# A nanobody against a Chitinophaga tetratricopeptide repeat protein

The starting design is a 117-residue nanobody that sits against the helices and loops of a tetratricopeptide repeat-containing protein from Chitinophaga, possibly just one domain of it. All structures and binding outcomes here are computational predictions, not experimental measurements.

Target sequence: MELNLEYNQAIRLLDAGREEEALLLLEKVLLTSIQNNDQVHVVRASVVLGEYFFNIGDGDAAGRHLERAIEAILTDDEAEELDFELNQARELLNNL

Starting nanobody: QVQLQESGGGLVEAGGSLRLSCLGSGLDLSRGGNGWFRQAPGKEREFVASINRGEDYINYADSVKGRFTISRDNAKNTVYLQMSSLKPEDTAVYYCAGIDEDYEQVWGQGTQVTVSS

Backbone model:
């Protein structure tokens, strides 16, 4: 619950151009989701971070984050929920 | 074509131990995360354990923590699930999961584990 709210806030910060604040919050979401075994937010945060670094031309950072997303082992329900994010990650990885 | 082959299942008494193996016969298990799931009769497939590519992030379902250990032997292209202190509620078909070259999750065919009281 808290992770979903923090993730949504990070997205709003990115939309507002407040990139440094967004990245710090996304890193917090990522680390907390790993500690809590919240695969949904591991993938969601990783794809947003990966896309961010892809768009600024940092292919090494983009690759690390995107690979974390597509390497996640998910339940069927989680994979269905994350279908859009996983397809985005695959597409971005193929363009690196 | 078979990409993952589970083995090591069988009948065991409560309190006993088994080690499941998952051979990556059609894919390289070291290139992605790996996991174990299980499905008991009449229930949905549930998560048991996972290990990431770097092996520095390992997760377990609460019901198996302290009793089960996931590991990977990259030289043998094999993922293991060491099960100890087995209980009748651990009875299920156990499935191995991996990530293929197209970054999609794939499943093995399953191995039956039956824990008798």
């Amino acid at each position: 619950m808290e992770l979903n709210l923090e993730y949504n806030q990070a997205i709003r910060l990115l939309d507002a151009g407040r990139e440094e604040e967004a990245l710090l919050l996304l890193e917090k979401v990522l680390l907390t989701s790993i500690q809590n075994n919240d695969q949904v937010h591991v993938v969601r945060a990783s794809v947003v971070l990966g896309e961010y670094f892809f768009n600024i031309g940092d292919g090494d950072a983009a690759g690390r984050h995107l690979e974390r997303a597509i390497e996640a082992i998910l339940t069927d329900d989680e994979a269905e929920e994350l279908d859009f994010e996983l397809n985005q990650a695959r597409e971005l990885l193929n363009n690196l | 074509q078979v990409q993952l082959q589970e083995s090591g299942g069988g009948l065991v008494e409560a309190g006993g131990s088994l080690r499941l193996s998952c051979l990556g016969s059609g894919l390289d298990l070291s290139r992605g995360g790996n996991g174990w799931f299980r499905q008991a009769p009449g229930k949905e497939r549930e998560f048991v354990a996972s290990i990431n590519r770097g092996e520095d992030y390992i997760n377990y379902a609460d019901s198996v923590k302290g009793r089960f250990t996931i590991s990977r032997d990259n030289a043998k292209n094999t993922v293991y699930l060491q099960m100890s202190s087995l209980k009748p509620e651990d009875t299920a078909v156990y499935y191995c999961a991996g990530i293929d070259e197209d970054y999609e999750q794939v499943w093995g065919q399953g191995t039956q584990v039956t824990v008798s009281s």

Numbering runs sequentially along each chain, not by an antibody scheme, and residues belong to the nanobody unless marked as the target's.

CDR3 and framework Phe37 lie against the target's loop at Ile73, and CDR3 also reaches the target's Ile70, Arg90 and Leu93. In CDR1, Gly33 makes a backbone hydrogen bond with target Glu71. In CDR2, Arg53 forms a salt bridge with target Glu67, while Tyr57 and Asn59 meet target Ile34 and Asn37, respectively. Each round is compared with the baseline, the best design so far.

## CDR3 against the target's helices

In CDR3, Ile99 rests on target Glu71 and Ile73, while Tyr103 lies against target Ile70, Arg90 and Leu93, with a backbone hydrogen bond to that arginine. What do p.Ile99Gly and p.Tyr103Glu do together? The calculation strongly disfavors them and finds no reliable pose. Both remove nonpolar surface, a likely cost, though their effects cannot be separated.

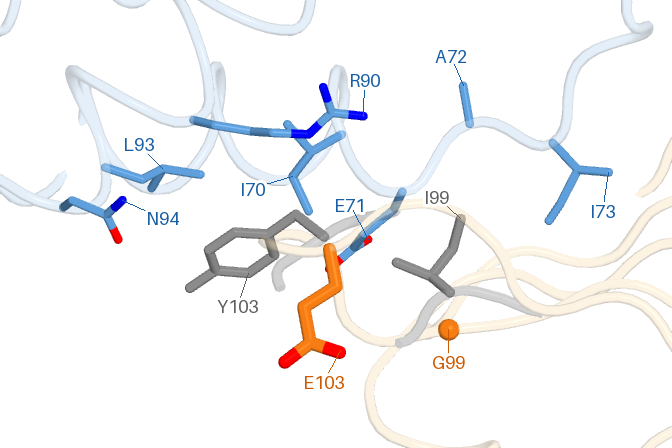
Mutations p.Ile99Gly and p.Tyr103Glu, overlaid on the earlier pose near target Ile70, Ile73 and Arg90, with old side chains gray, new ones orange and target residues blue. Each close-up shows one of several predicted models, with close polar atoms joined by dashes; a bond that most other predictions lack is treated as absent in the text.

What if p.Tyr103Met alone replaces the ring on that same patch? This is favored by the calculation and becomes the baseline. Methionine keeps the same partners and the backbone bond, so the contacts do not explain the gain, although a flexible nonpolar chain is a plausible fit here.

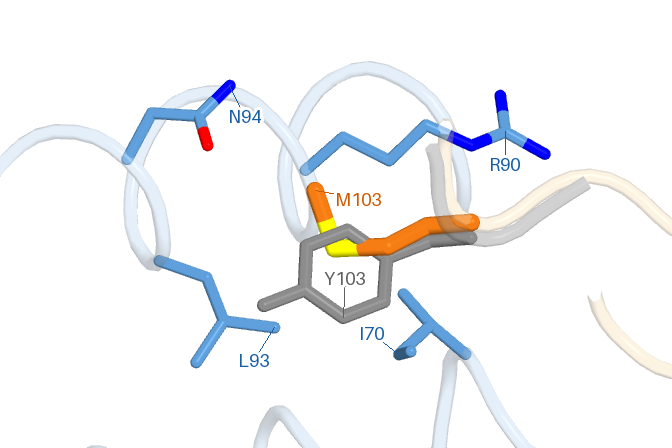
Mutation p.Tyr103Met beside target Ile70, Arg90 and Leu93.

## CDR1, CDR2 and the surface around target Glu71

Asn59 in CDR2 leans on target Asn37. How does p.Asn59Gln, the same amide on a longer stalk, fare? It is heavily disfavored, and the model can no longer place the nanobody with confidence. The extra carbon may push the amide beyond a snug position.

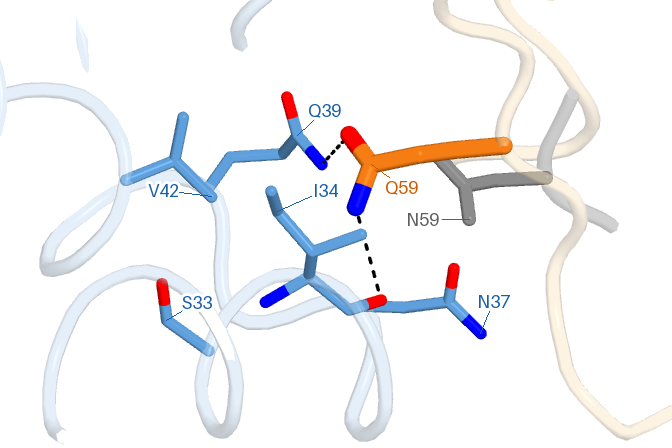
Mutation p.Asn59Gln near target Ile34, Asn37 and Gln39.

Gly33 in CDR1 now only grazes target Glu71 and Ile73, as Asp102 in CDR3 does target Arg90. What comes of p.Gly33Asn with p.Asp102His? The calculation disfavors the pair. Asn33 settles on both target residues and hydrogen-bonds to the Glu71 backbone, while His102 stays peripheral. Arg53 trades its backbone hydrogen bond to target Glu71 for a salt bridge. The added contacts bring no net benefit, and neither mutation can be singled out.

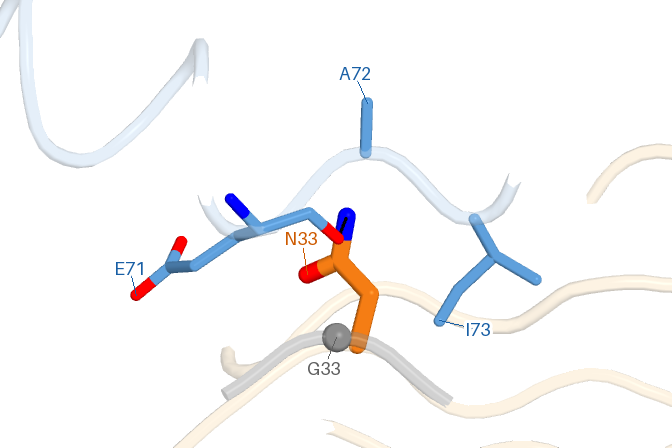
Mutation p.Gly33Asn beside target Glu71, Ala72 and Ile73.

Where Gly33 skims target Glu71 and Ile73, what does the single methyl group of p.Gly33Ala do? The result is strongly disfavored, with no dependable pose. Bulk alone is a poor explanation, since the larger asparagine still docks. Glycine may permit a backbone shape that other residues adopt less easily.

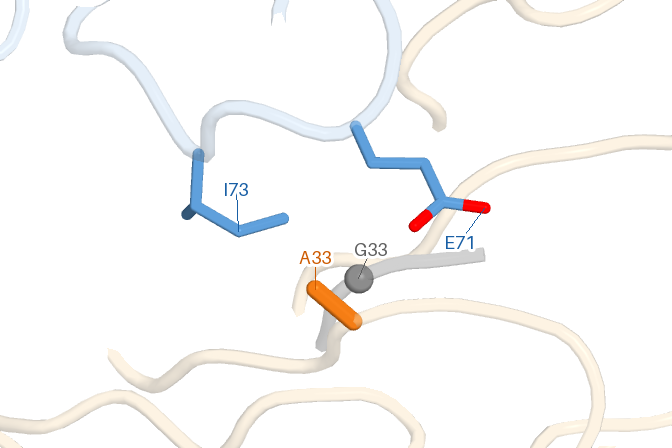
Mutation p.Gly33Ala near target Glu71 and Ile73.

Gly32 in CDR1 brushes target Glu71, and Met103 covers target Ile70, Arg90 and Leu93. How about p.Gly32Arg combined with p.Met103Tyr? The calculation disfavors this by a wide margin and leaves the placement uncertain. Tyr103 docks in the starting design, so suspicion falls on the arginine despite the acidic partner nearby, but it is not tested alone.

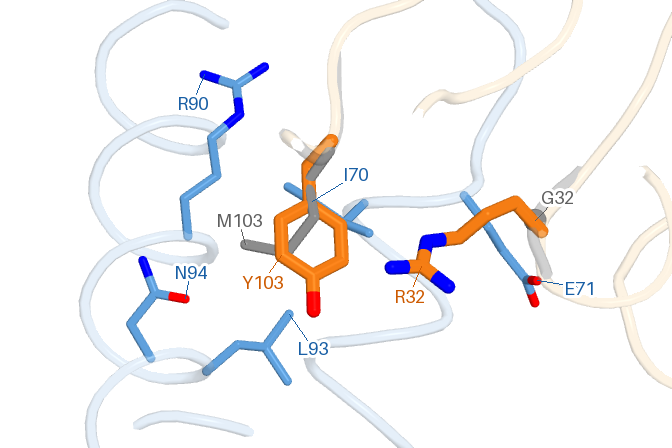
Mutations p.Gly32Arg and p.Met103Tyr near target Ile70, Glu71 and Arg90.

Asn52 in CDR2 makes only slight contact with target Glu71. Does trimming it with p.Asn52Ala matter? The mutation is disfavored. Alanine has the same faint contact, so the interface offers no explanation; the amide might help shape CDR2 itself.

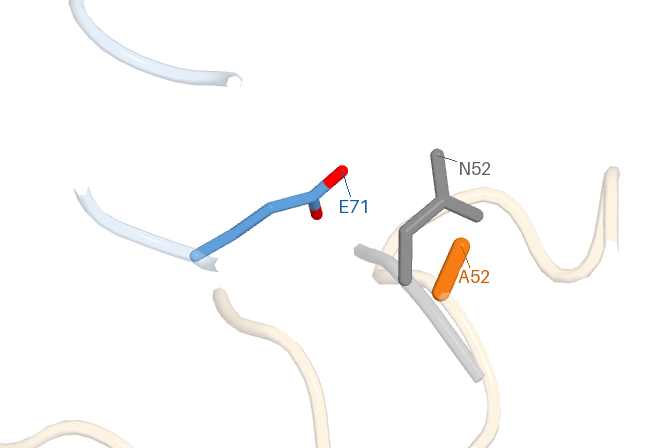
Mutation p.Asn52Ala near target Glu71.

Its neighbor Arg53 forms a salt bridge with target Glu67 and a backbone hydrogen bond with target Glu71. What follows from p.Arg53Asp? The calculation strongly disfavors it, and no convincing complex emerges. A negative charge facing these glutamates probably turns attraction into repulsion.

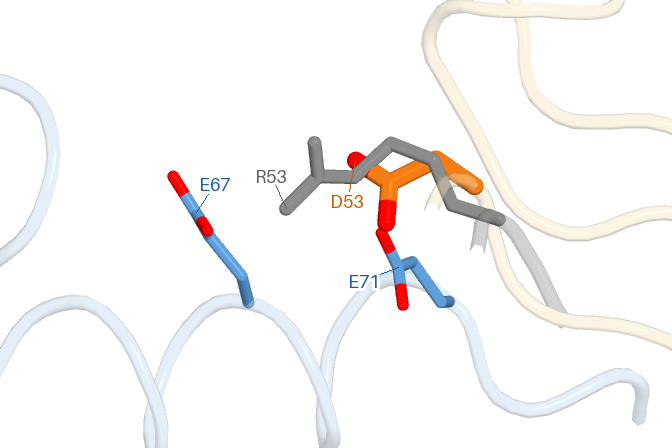
Mutation p.Arg53Asp near target Glu67 and Glu71.

While Asn52 skirts target Glu71, Gln105 in CDR3 rests on target Ile73 and hydrogen-bonds to the backbone of target Leu74. How do p.Asn52Phe and p.Gln105Arg fare? Together they are sharply disfavored, without a trustworthy pose. The ring could crowd CDR2, or the arginine could miss the backbone bond; either might suffice.

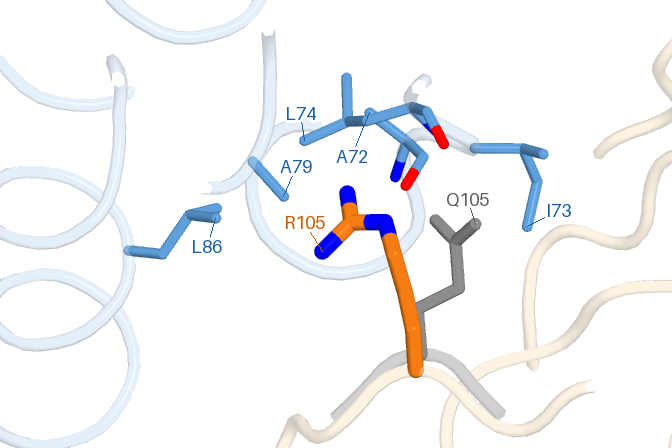
Mutation p.Gln105Arg, overlaid on the earlier pose near target Ile73 and Leu74.

## Around target Arg90 and Ile73

Asp102 lies at the fringe of target Arg90. What does reversing its charge with p.Asp102Lys do? The calculation is essentially indifferent, and Asp102 stays. Lysine is just as marginal a contact, suggesting that charge matters little at this position.

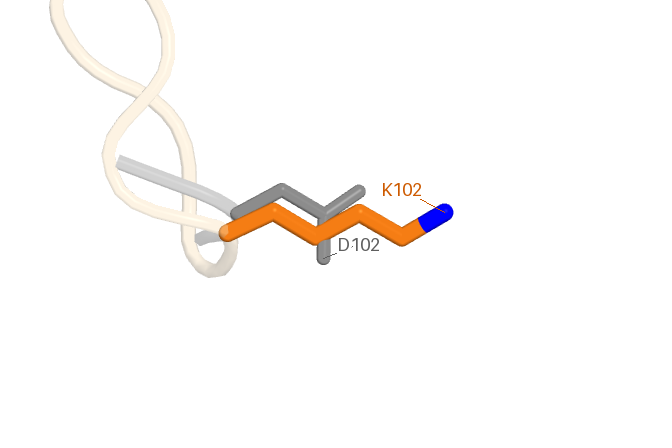
Mutation p.Asp102Lys, with no target residue close enough to draw.

Gly35 in CDR1 lightly touches target Ile73, and Ala97 in CDR3 sits against it. What happens when p.Gly35Val and p.Ala97Leu enlarge both? The combination is disfavored. The nanobody takes a different pose, with Val35 grazing target Leu31 and Leu97 holding no consistent contact. The added bulk may fill space that the target's isoleucine needs.

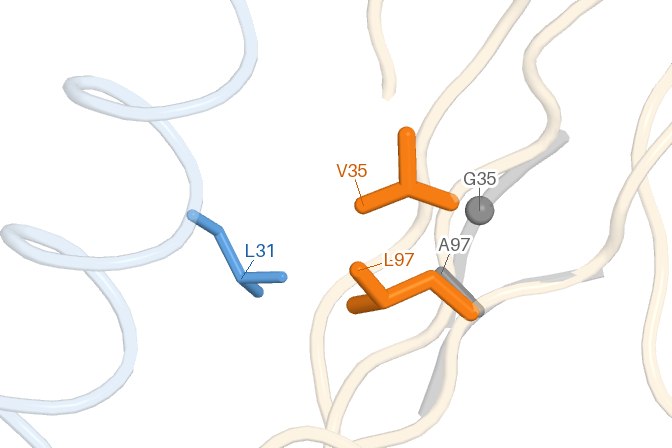
Mutations p.Gly35Val and p.Ala97Leu near target Leu31, with the two binders superimposed.

Ser50 in CDR2 is another glancing neighbor of target Ile73. How is p.Ser50Tyr received? It is strongly disfavored by the calculation, which cannot settle on a binding position. There is probably too little room for a ring beside the target's loop.

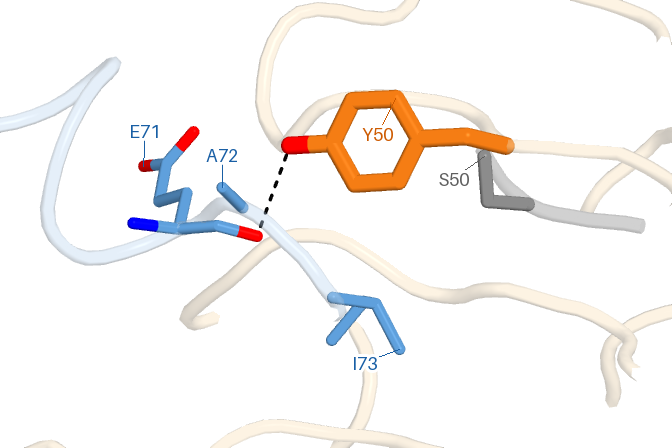
Mutation p.Ser50Tyr near target Glu71, Ala72 and Ile73.

Met103 spans target Ile70, Arg90 and Leu93. What does the larger side chain of p.Met103Trp bring? It is neither favored nor disfavored, so methionine remains. Tryptophan keeps target Ile70, Arg90 and the backbone bond but loses Leu93. Elsewhere, Gly33 regains its backbone bond with target Glu71 and Ser50 closes on target Ile73, so gains may offset the loss.

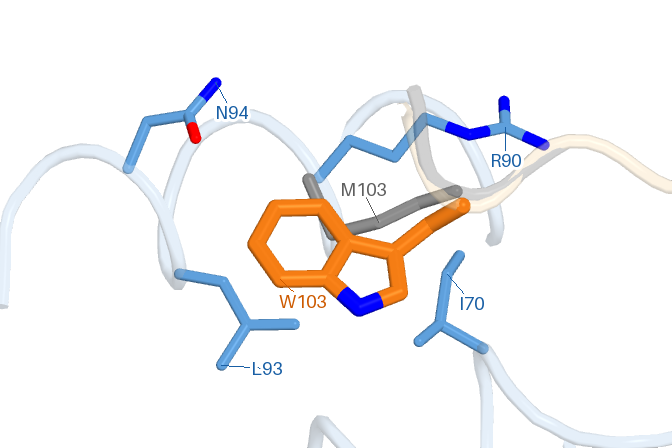
Mutation p.Met103Trp beside target Ile70, Arg90 and Leu93.

## CDR1 along the target's Glu67 helix

Gly32 has no side chain and scarcely reaches target Glu71. What does p.Gly32Tyr change? The calculation favors it, and it joins Met103 in the baseline. The ring lies on target Ile70 and Glu71, and Arg31 gains a salt bridge with target Glu67, although Ala97 loses its packing on target Ile73. Covering more of the helix and adding a charge pair plausibly outweigh that loss.

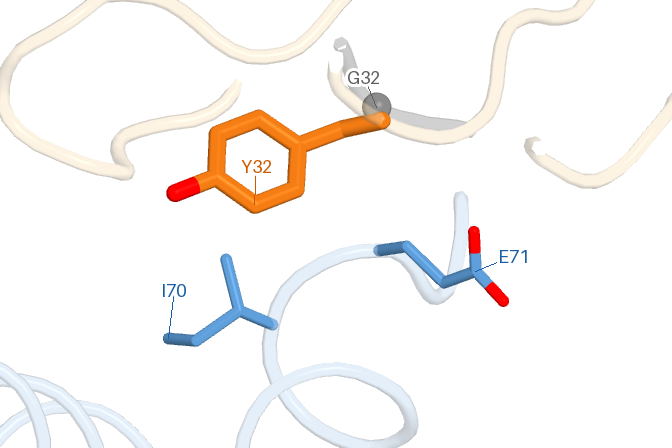
Mutation p.Gly32Tyr beside target Ile70 and Glu71.

Arg31 now pairs with target Glu67, while Gln105 still holds target Ile73 and the Leu74 backbone. How do p.Arg31Asn and p.Gln105Tyr perform? They are heavily disfavored, and the predicted pose becomes unreliable. One removes a positive charge and the other an amide suited to backbone bonding, so either or both could be responsible.

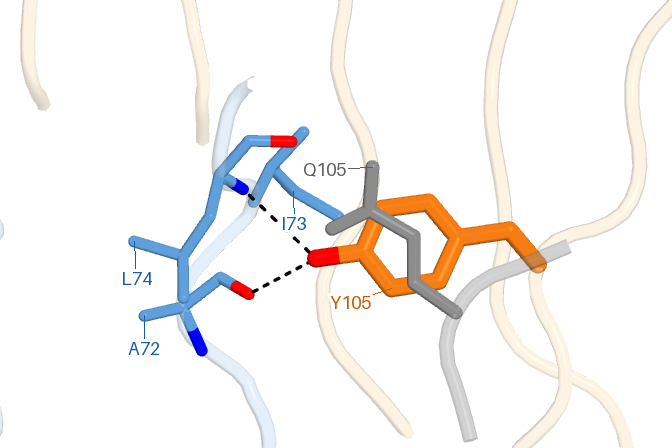
Mutation p.Gln105Tyr near target Ala72, Ile73 and Leu74.

## CDR3 and the Ile73 loop of the target

Asp102 and Glu104 in CDR3 both sit just within reach of target Arg90. What is the effect of p.Asp102Thr with p.Glu104Tyr? The pair is favored by the calculation, and both enter the baseline. Thr102 remains peripheral, while Tyr104 lies against the arginine. Aromatic rings often pack well on arginine, which offers a possible reason, but the credit cannot be divided between the mutations.

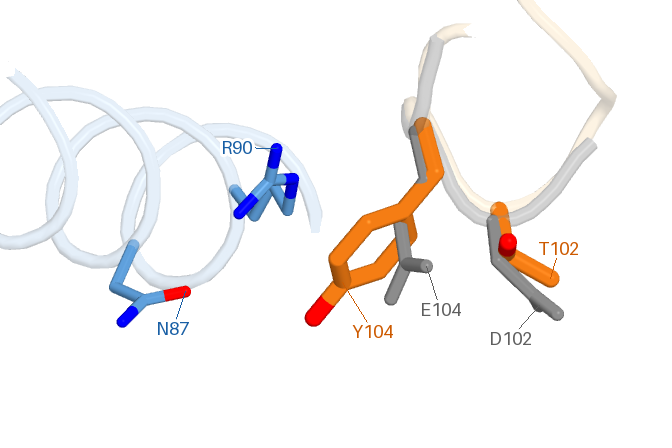
Mutations p.Asp102Thr and p.Glu104Tyr near target Asn87 and Arg90.

With Tyr104 resting on target Arg90, how does p.Tyr104Asp compare? The calculation strongly disfavors it, even though aspartate forms a salt bridge with the arginine. An exposed charge pair competes with water and may be worth less than the ring's broad contact.

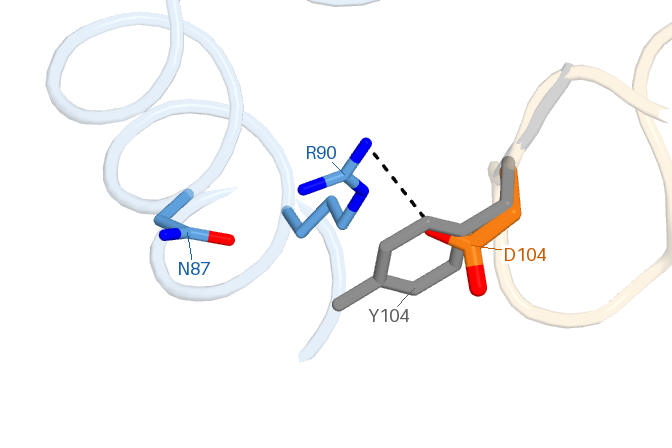
Mutation p.Tyr104Asp beside target Asn87 and Arg90.

Gly35 in CDR1 still just brushes target Ile73. What does p.Gly35Arg do on its own? It is disfavored by a large margin, with no credible docking position. As with the valine tried earlier, a side chain here may obstruct the target's loop.

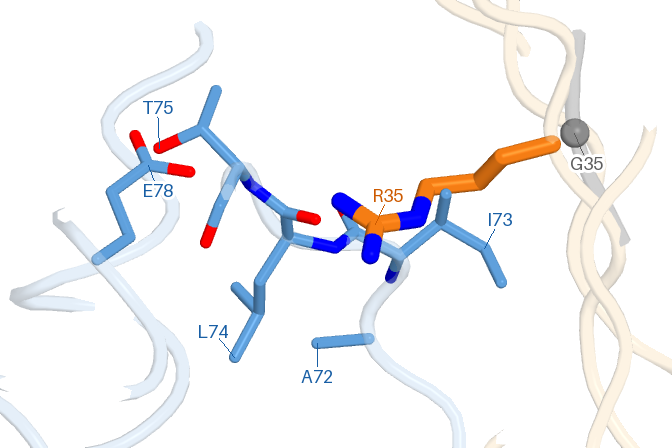
Mutation p.Gly35Arg, overlaid on the earlier pose near target Ile73, Leu74 and Thr75.

Met103 still contacts target Ile70, Arg90 and Leu93, but now has Tyr32, Thr102 and Tyr104 for company. How does p.Met103Tyr fare in this setting? The calculation has no clear preference, and methionine is kept. Tyrosine makes the same contacts and backbone bond, and Tyr32 additionally reaches target Glu67. Methionine's earlier advantage therefore seems to depend on its surroundings.

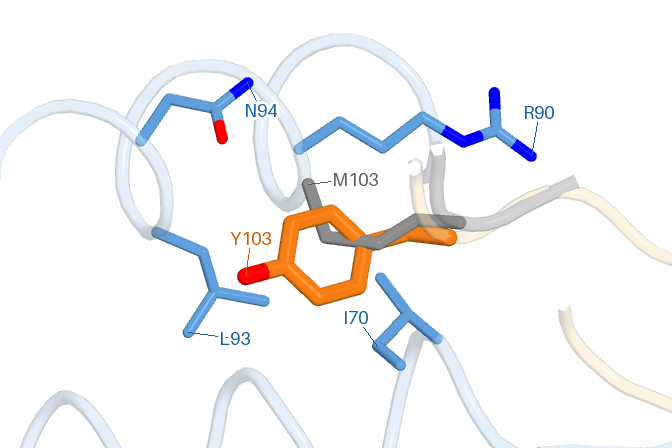
Mutation p.Met103Tyr beside target Ile70, Arg90 and Leu93.

## What this target wants

The best design carries p.Gly32Tyr, p.Asp102Thr, p.Tyr103Met and p.Glu104Tyr. The calculation strongly favors it over the start and places it with confidence.

Final nanobody: QVQLQESGGGLVEAGGSLRLSCLGSGLDLSRYGNGWFRQAPGKEREFVASINRGEDYINYADSVKGRFTISRDNAKNTVYLQMSSLKPEDTAVYYCAGIDETMYQVWGQGTQVTVSS

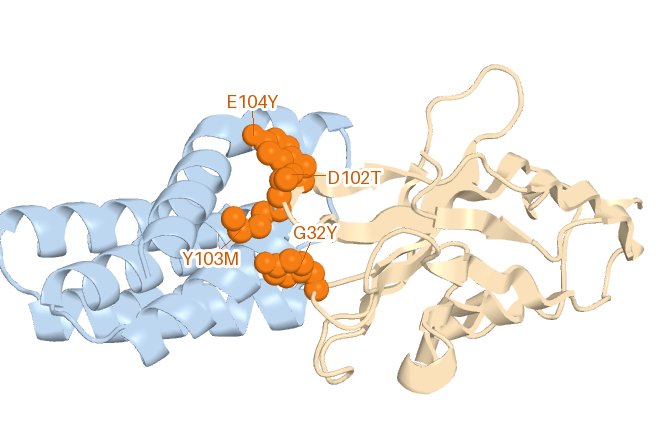
The whole final complex, with the target pale blue, the binder pale orange and side chains that differ from the start as orange spheres.

The predictions favor broad packing on the target's helices: tyrosine at 32 over target Ile70 and Glu71, tyrosine at 104 on target Arg90, and a large uncharged residue at 103. Methionine serves there, with tryptophan and tyrosine comparable in some backgrounds. Position 102 appears tolerant.

They also favor positive charge facing target Glu67, supplied by Arg53 and Arg31, though only Arg53 is tested alone. Target Ile73 is held by Phe37, Ser50, Ile99 and Gln105, with Gln105 also bonding to the target's Leu74 backbone. The predictions support keeping this arrangement, although Phe37 is never varied and positions 99 and 105 change only in pairs. Glycine is preferred at 33 and 35, and asparagine at 52 and 59.

The changes to avoid, according to the predictions, are added bulk at 35 or 50 beside the target's loop, a longer amide at 59, and aspartate at 53 or 104, even where it offers a salt bridge.